User: How can a small helical binder hold a surface where aromatic and aliphatic side chains lie among polar and charged ones? The target is a kinesin light chain from leotiomyceta, possibly just one domain.

Target: MYQRALQGYEKALGPDHTSTLQTVNNFGILYKDQGKLVEAEQMYQRALQGKEKALGPDHTSTLQTVNNLGLLYSDQGKLVEAEQMYQRALQGYEKALGPDHIKSKTVKQNIASLGSSSGSVYKSDSELQSSQFKAEKESEKRPSRLRKILSKLR

Starting minibinder, 69 residues: SELLRRLKDEAKSLAAQVNSKTAEYQDMIEEGADPKDIEKVKQEASDLQRQFYDTMEDVLDLEDVLAAQ

In silico complex, binder last:
Amino acid sequence: MYQRALQGYEKALGPDHTSTLQTVNNFGILYKDQGKLVEAEQMYQRALQGKEKALGPDHTSTLQTVNNLGLLYSDQGKLVEAEQMYQRALQGYEKALGPDHIKSKTVKQNIASLGSSSGSVYKSDSELQSSQFKAEKESEKRPSRLRKILSKLR
Amino acid sequence: SELLRRLKDEAKSLAAQVNSKTAEYQDMIEEGADPKDIEKVKQEASDLQRQFYDTMEDVLDLEDVLAAQ
Repeated sequence: MYQRALQGYEKALGPDHTSTLQTVNNFGILYKDQGKLVEAEQMYQRALQGKEKALGPDHTSTLQTVNNLGLLYSDQGKLVEAEQMYQRALQGYEKALGPDHIKSKTVKQNIASLGSSSGSVYKSDSELQSSQFKAEKESEKRPSRLRKILSKLR
Repeated sequence: SELLRRLKDEAKSLAAQVNSKTAEYQDMIEEGADPKDIEKVKQEASDLQRQFYDTMEDVLDLEDVLAAQ
């Protein structure tokens, strides 16, 4: 299913590998938000592999996917893997954009949050995971949002 | 077939809409937008992803039928 849909999507888009790789990355983001972490990782790894070949390992689009893998590993409690991804993204962003660029600052914040809880931009998914650990207080993420999504599906 | 081409075109349109919404989501996070607005755009992107998935299921099912003939 997951791999079948991906292969069909590539055929539907034709030879535009860059557009396809960005969509694959974006599905990774959405799968992660849905709690489908295995699927999210598969999407990010495929997007990363393709972007490295098409754009290079230091291209900012490639580094976006590297940072997204870091966020995913952080949500899974895989802190060593998360730090490795963030450090790669940080080195690339600082070289390409400078240490004061918003993307460089965001990755620094993600690294800082690995050792503790602290709310910031991409930490929202980790913060939601912590709130889910507090189960009864996560009523805002509860089925009412899913019912809205499902009603839009018809 | 015309139906297959139409379904593929719809899937491409939905994928482009997912890309646009996810980019909007990322920009809002970097700019520190209101969390409620961020969540709304994220939910819209999830709905587009589901529609893409349903359409791709139809594409793949139709391709299987046509290949069997």

Reply: It has to cover nonpolar surface without stranding polar groups, which give up their water when buried. Every structure and binding effect discussed here is computed, not measured. Substitutions are always in the binder, and each mutant is compared with the running best, initially the starting design.

User: On binder helix 1, Asn19 hydrogen-bonds to target Thr23 and Asn26, while Gln26 grazes target Ile29 and Gln64. Is binding weaker or stronger with Asn19Glu/Gln26His?

Reply: Much weaker, in the prediction, and no reliable pose emerges. Glutamate is longer than asparagine and lacks its hydrogen-bond donor, which may matter, though His26 could also contribute.

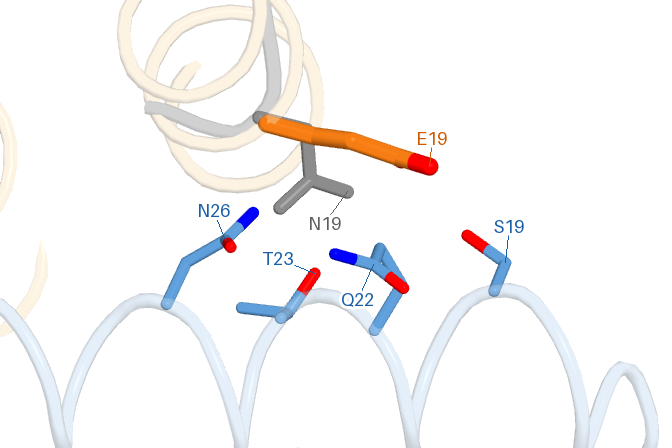
Asn19Glu laid onto the earlier pose near target Thr23 and Asn26, with the old side chain gray, the new one orange and target residues blue. Each close-up shows one of several predicted models, with close polar atoms joined by dashes; some don't hold up in repeat predictions, and the text doesn't count them.

User: On helix 2, Lys42 rests against target Asp33, and Ser46 brushes target Leu30 and Gln34. Is binding impaired by Lys42Tyr/Ser46His?

Reply: Yes, it is predicted to be impaired. Tyr42 hydrogen-bonds to Asp33 and His46 meets Leu30, but the binder shifts and its Ala45 leaves Leu30. The rings may displace a closer fit.

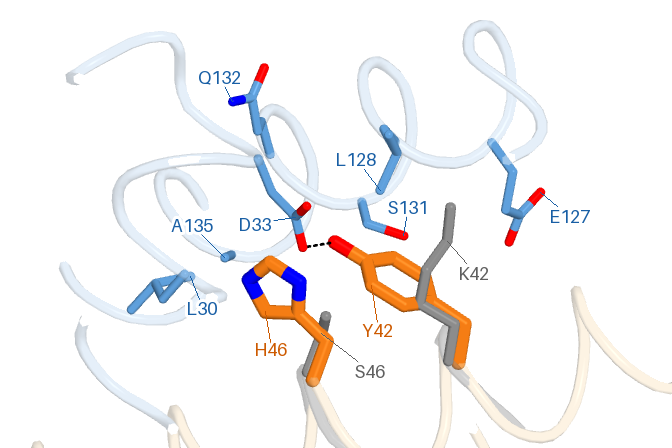
Lys42Tyr/Ser46His near target Leu30 and Asp33, with the old binder laid onto the new pose.

User: Ala15 sits against target Tyr9, and Thr22 against target Asn26 and Ile29. Would Ala15Ile/Thr22Ser strengthen the grip?

Reply: No, the modelled grip weakens sharply, leaving no trustworthy pose. Isoleucine may crowd Tyr9, while serine gives up a methyl group that could help packing.

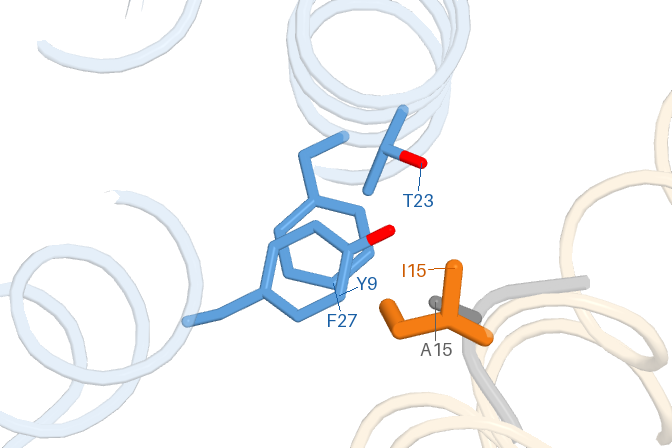
Ala15Ile beside target Tyr9, Thr23 and Phe27.

User: Besides Asn19's hydrogen bonds, helix 1 has a salt bridge from Glu30 to target Lys103. Good or bad for binding: Asn19Lys/Glu30Lys?

Reply: Very bad, by prediction, with no dependable pose. Lysine cannot mimic the short amide at 19, and Lys30 might repel Lys103. Either could be responsible.

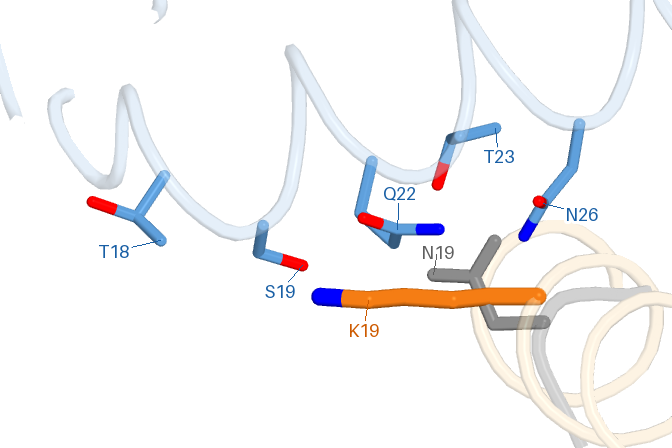
Asn19Lys laid onto the earlier pose near target Gln22, Thr23 and Asn26.

User: Glu39 has no lasting target contact, and Ala45 touches target Leu30. In what direction, if any, would Glu39Asp/Ala45Phe move binding?

Reply: Downward, as computed. Asp39 makes no steady contact either, and Phe45 only skims target Asn26, Ile29 and Leu30. The binder shifts, gaining polar contacts elsewhere, but Val18 leaves target Phe27 and Gln49 loses its hydrogen bond to target Gln34. The ring may be too large here.

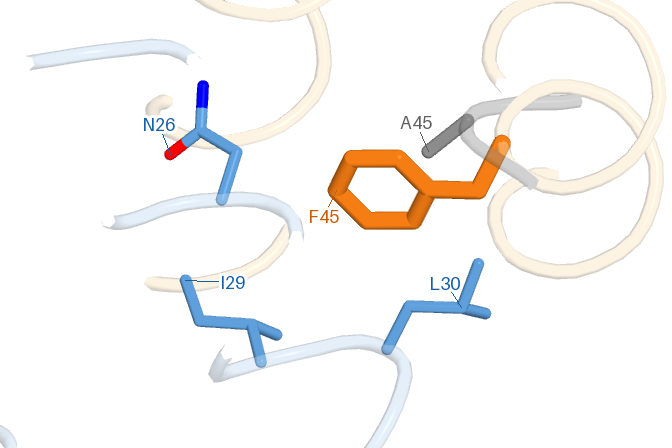
Ala45Phe near target Asn26, Ile29 and Leu30, with the old binder laid onto the new pose.

User: Ala15 and Phe52 both touch target Tyr9, and Phe52 also meets target Phe27. Is Ala15Gly/Phe52Trp a gain, a loss or neutral?

Reply: A predicted loss. Trp52 additionally reaches target Ala5 and Leu6, but Gly15 hardly touches the target, and a shift pulls binder Val18, Ala45 and Gln49 from their contacts. Tryptophan may act as a wedge, and glycine tends to destabilize helices.

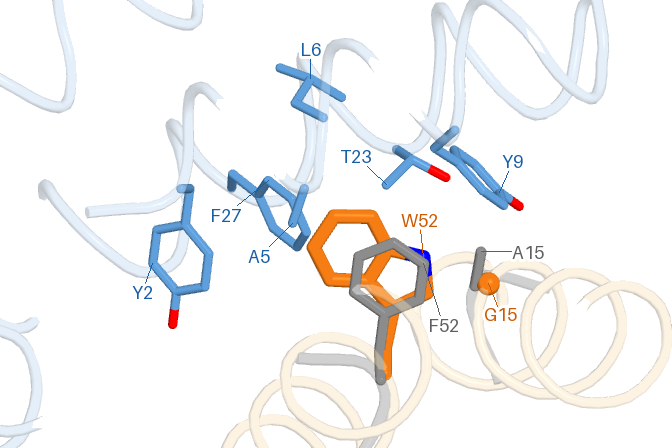
Phe52Trp and Ala15Gly near target Ala5, Leu6, Tyr9 and Phe27, with the old binder laid onto the new pose.

User: Arg50 has no steady partner, and Met56 lies over target Gly8 and Tyr9. Weaker or stronger with Arg50Leu/Met56Phe?

Reply: Weaker, in the model. Leu50 picks up target Tyr2, and Phe56 adds target Ala5, so the contacts don't explain the decline. Methionine's flexibility may suit this spot better than a rigid ring.

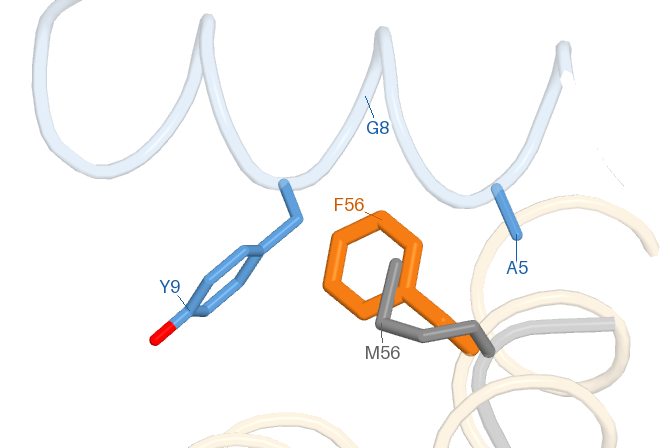
Met56Phe near target Ala5, Gly8 and Tyr9, with the old binder laid onto the new pose.

User: Gln26 only grazes target Ile29 and Gln64, and Glu39 holds nothing. Does Gln26Asn/Glu39Pro impair binding?

Reply: Yes, severely, according to the prediction, and no convincing pose remains. Proline lacks a backbone NH and could distort helix 2, though the shorter amide at 26 may share the blame.

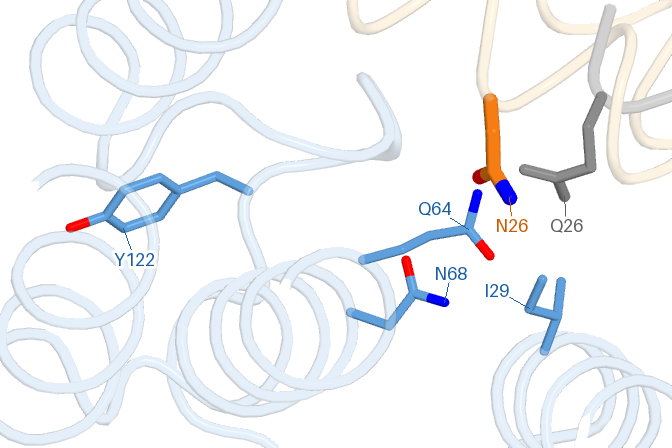
Gln26Asn near target Ile29, Gln64 and Asn68.

User: Ala45 touches target Leu30, while Asp47 has no regular contact. Would Ala45Met/Asp47Ile tighten the hold?

Reply: No, the computed hold loosens. Met45 still meets Leu30, and Ile47 finds no partner. As with phenylalanine, extra bulk at 45 seems to buy nothing, and isoleucine may simply leave a greasy patch in water.

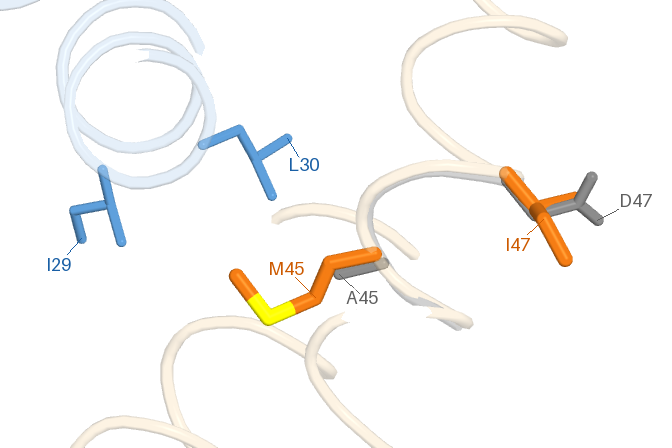
Ala45Met/Asp47Ile with target Ile29 and Leu30, the old binder laid onto the new pose.

User: Back to the unpartnered Arg50, and Met56 over target Gly8 and Tyr9. Is Arg50Phe/Met56Leu good or bad?

Reply: Very bad for predicted binding, with no credible pose. Branched leucine may fit worse than slender methionine. However, both mutants at 56 also make position 50 hydrophobic, so the causes cannot be separated.

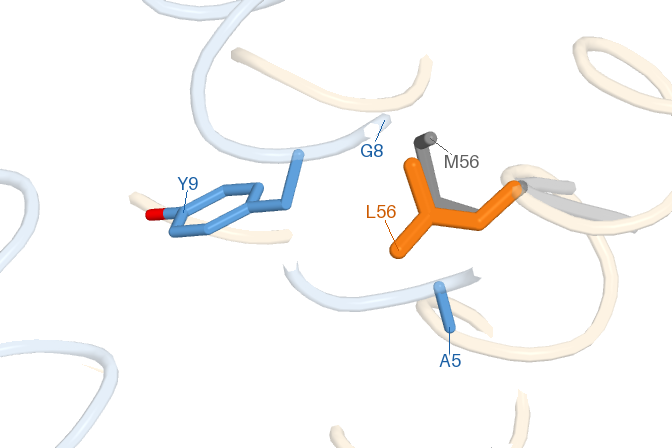
Met56Leu laid onto the earlier pose near target Ala5, Gly8 and Tyr9.

User: Val18 contacts target Phe27, next to Asn19's bonds with target Thr23 and Asn26. Which way, if any, does Val18Tyr/Asn19Gln move binding?

Reply: Steeply downward in the model, which finds no reliable pose. Tyrosine may crowd Phe27, and glutamine places its amide farther out. Every replacement for Asn19 so far is longer, suggesting that reach matters, although none comes alone.

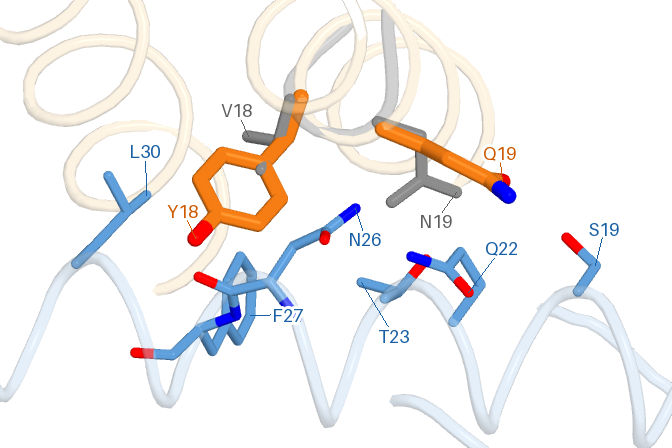
Asn19Gln and Val18Tyr laid onto the earlier pose near target Thr23, Asn26 and Phe27.

User: Glu57 touches target Met1 and forms a salt bridge with target Arg4, which Leu60 also lies against. How would you label Glu57Phe/Leu60Asp: gain, loss or neutral?

Reply: A large predicted loss, without a dependable pose. Aspartate might pair with Arg4, but it probably cannot replace leucine's nonpolar packing, and Phe57 removes a charge partner.

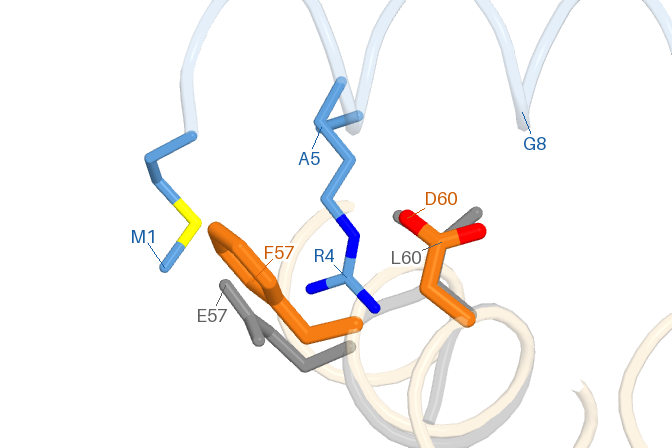
Glu57Phe/Leu60Asp laid onto the earlier pose near target Met1, Arg4 and Ala5.

User: Thr22 touches target Asn26 and Ile29, and Tyr53 touches target Ala5. Weaker or stronger with Thr22Val/Tyr53Phe?

Reply: Stronger, by prediction, so this becomes the running best. In a shifted pose, Val22 meets target Asn26 and Leu30, and Phe53 nestles among target Tyr2, Ala5 and Phe27. Binder Gln49 reaches target Tyr31, Ser46 hydrogen-bonds to target Gln34, and Glu57 pairs with target Arg145. Each substitution removes a hydroxyl with little change in size, plausibly making burial easier, but neither can be credited alone.

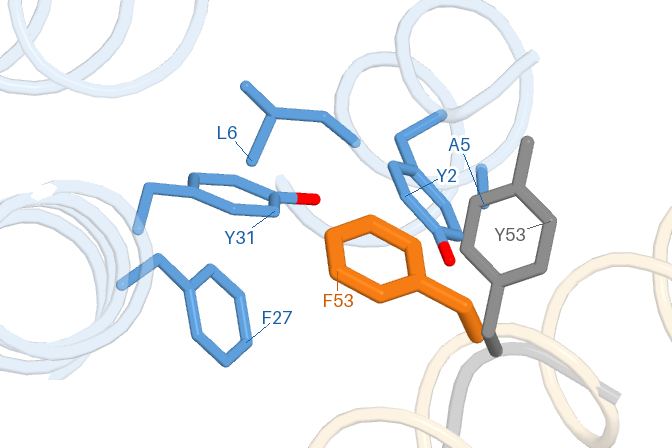
Tyr53Phe near target Tyr2, Ala5 and Phe27, with the old binder laid onto the new pose.

User: In that design, Phe52 touches target Tyr9 and Phe27, and Phe53 touches target Tyr2, Ala5 and Phe27. Is binding impaired by Phe52Ser/Phe53Tyr?

Reply: Yes, heavily, as modelled. Ser52 hydrogen-bonds to Tyr9 but loses Phe27, while Tyr53 keeps the same neighbours. Binder Gln49 also leaves target Tyr31. Losing the ring at 52 is the likelier cause, since polar bonds may not repay the lost packing, though the restored hydroxyl at 53 could contribute.

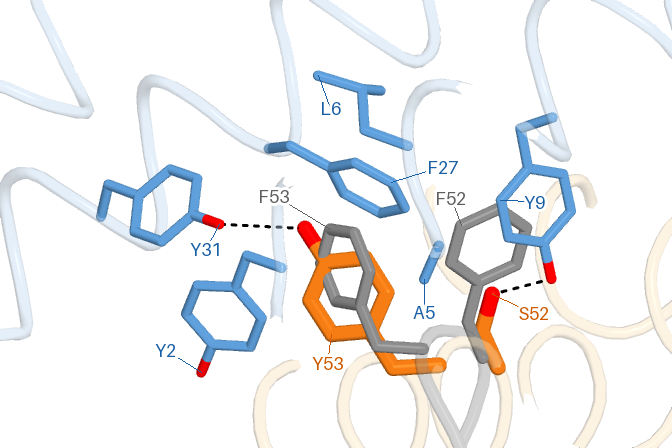
Phe52Ser/Phe53Tyr among target Tyr2, Ala5, Tyr9 and Phe27.

User: Lys12 lies against target Leu13, and Val22 against target Asn26 and Leu30. Would Lys12His/Val22Leu strengthen the grip?

Reply: No, the predicted grip is far weaker, and no pose is trustworthy. Leucine may overfill a space that suits valine, and histidine lacks lysine's long aliphatic stem for covering Leu13.

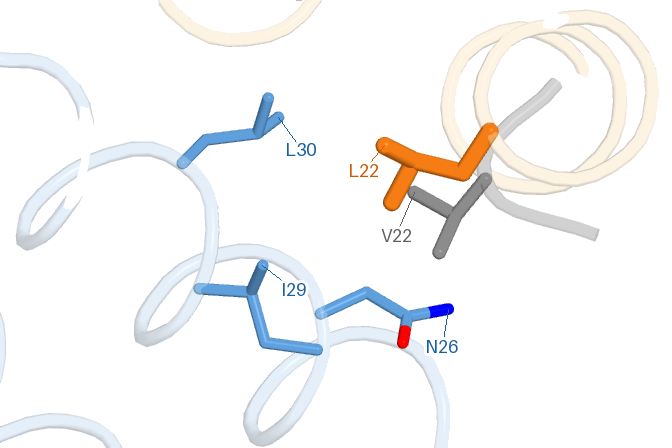
Val22Leu near target Asn26, Ile29 and Leu30.

User: Ser46 hydrogen-bonds to target Gln34, and Asp61 forms a salt bridge with target Arg4. Good or bad: Ser46Ile/Asp61Ser?

Reply: Good, in the prediction, and both join the running best. Ile46 lies against target Leu30 and Gln34, while Ser61 has no steady contact. The binder shifts, also losing salt bridges from Glu57 to target Arg4 and from Asp58 to target Lys152. Nonpolar packing at 46, perhaps a better fit than the earlier histidine, may outweigh these losses, though Ser61 could help too.

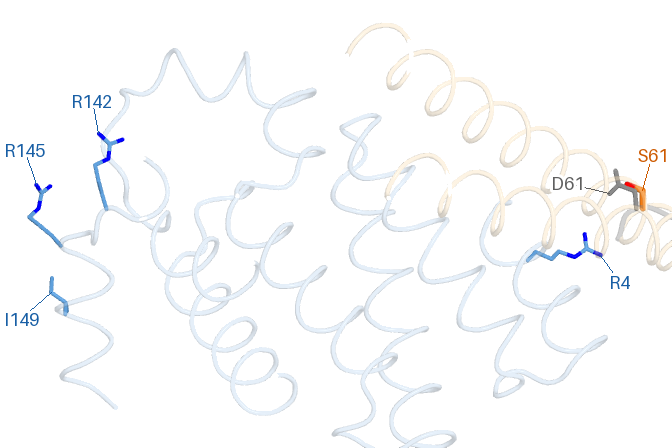
Asp61Ser with target Arg4, Arg142, Arg145 and Ile149.

User: Which design is best overall?

Reply: The one carrying Thr22Val/Ser46Ile/Tyr53Phe/Asp61Ser. It is predicted to bind far better than the start, with a confidently modelled interface.

Final sequence: SELLRRLKDEAKSLAAQVNSKVAEYQDMIEEGADPKDIEKVKQEAIDLQRQFFDTMEDVLSLEDVLAAQ

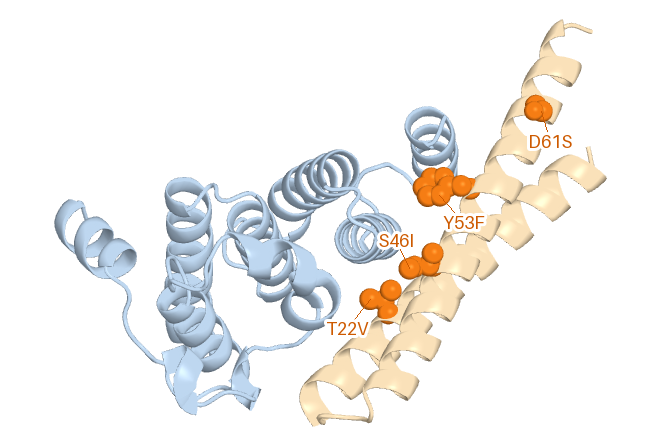
The whole final complex, with the target pale blue, the binder pale orange and side chains that differ from the start as orange spheres.

User: What does this target want from a binder?

Reply: Because the substitutions come in pairs, lessons about single positions are inferences. The predictions favor closely fitted nonpolar side chains: binder Phe52 and Phe53 against the target's Tyr2, Tyr9 and Phe27, Val18 against Phe27, and Val22 and Ile46 around target Leu30. They favor small alanines at 15 and 45, flexible methionine at 56 and leucine at 60.

Among polar contacts, the favored design keeps Asn19 bonded to target Thr23 and Asn26, and Gln49 to target Gln34. Asp64 still pairs with target Arg4, but other salt bridges there appear expendable.

The predictions disfavor mutants that lengthen residue 19, add bulk at 15, 18 or 45, go beyond valine's size at 22, swap Phe52 for something larger or polar, or put proline in helix 2.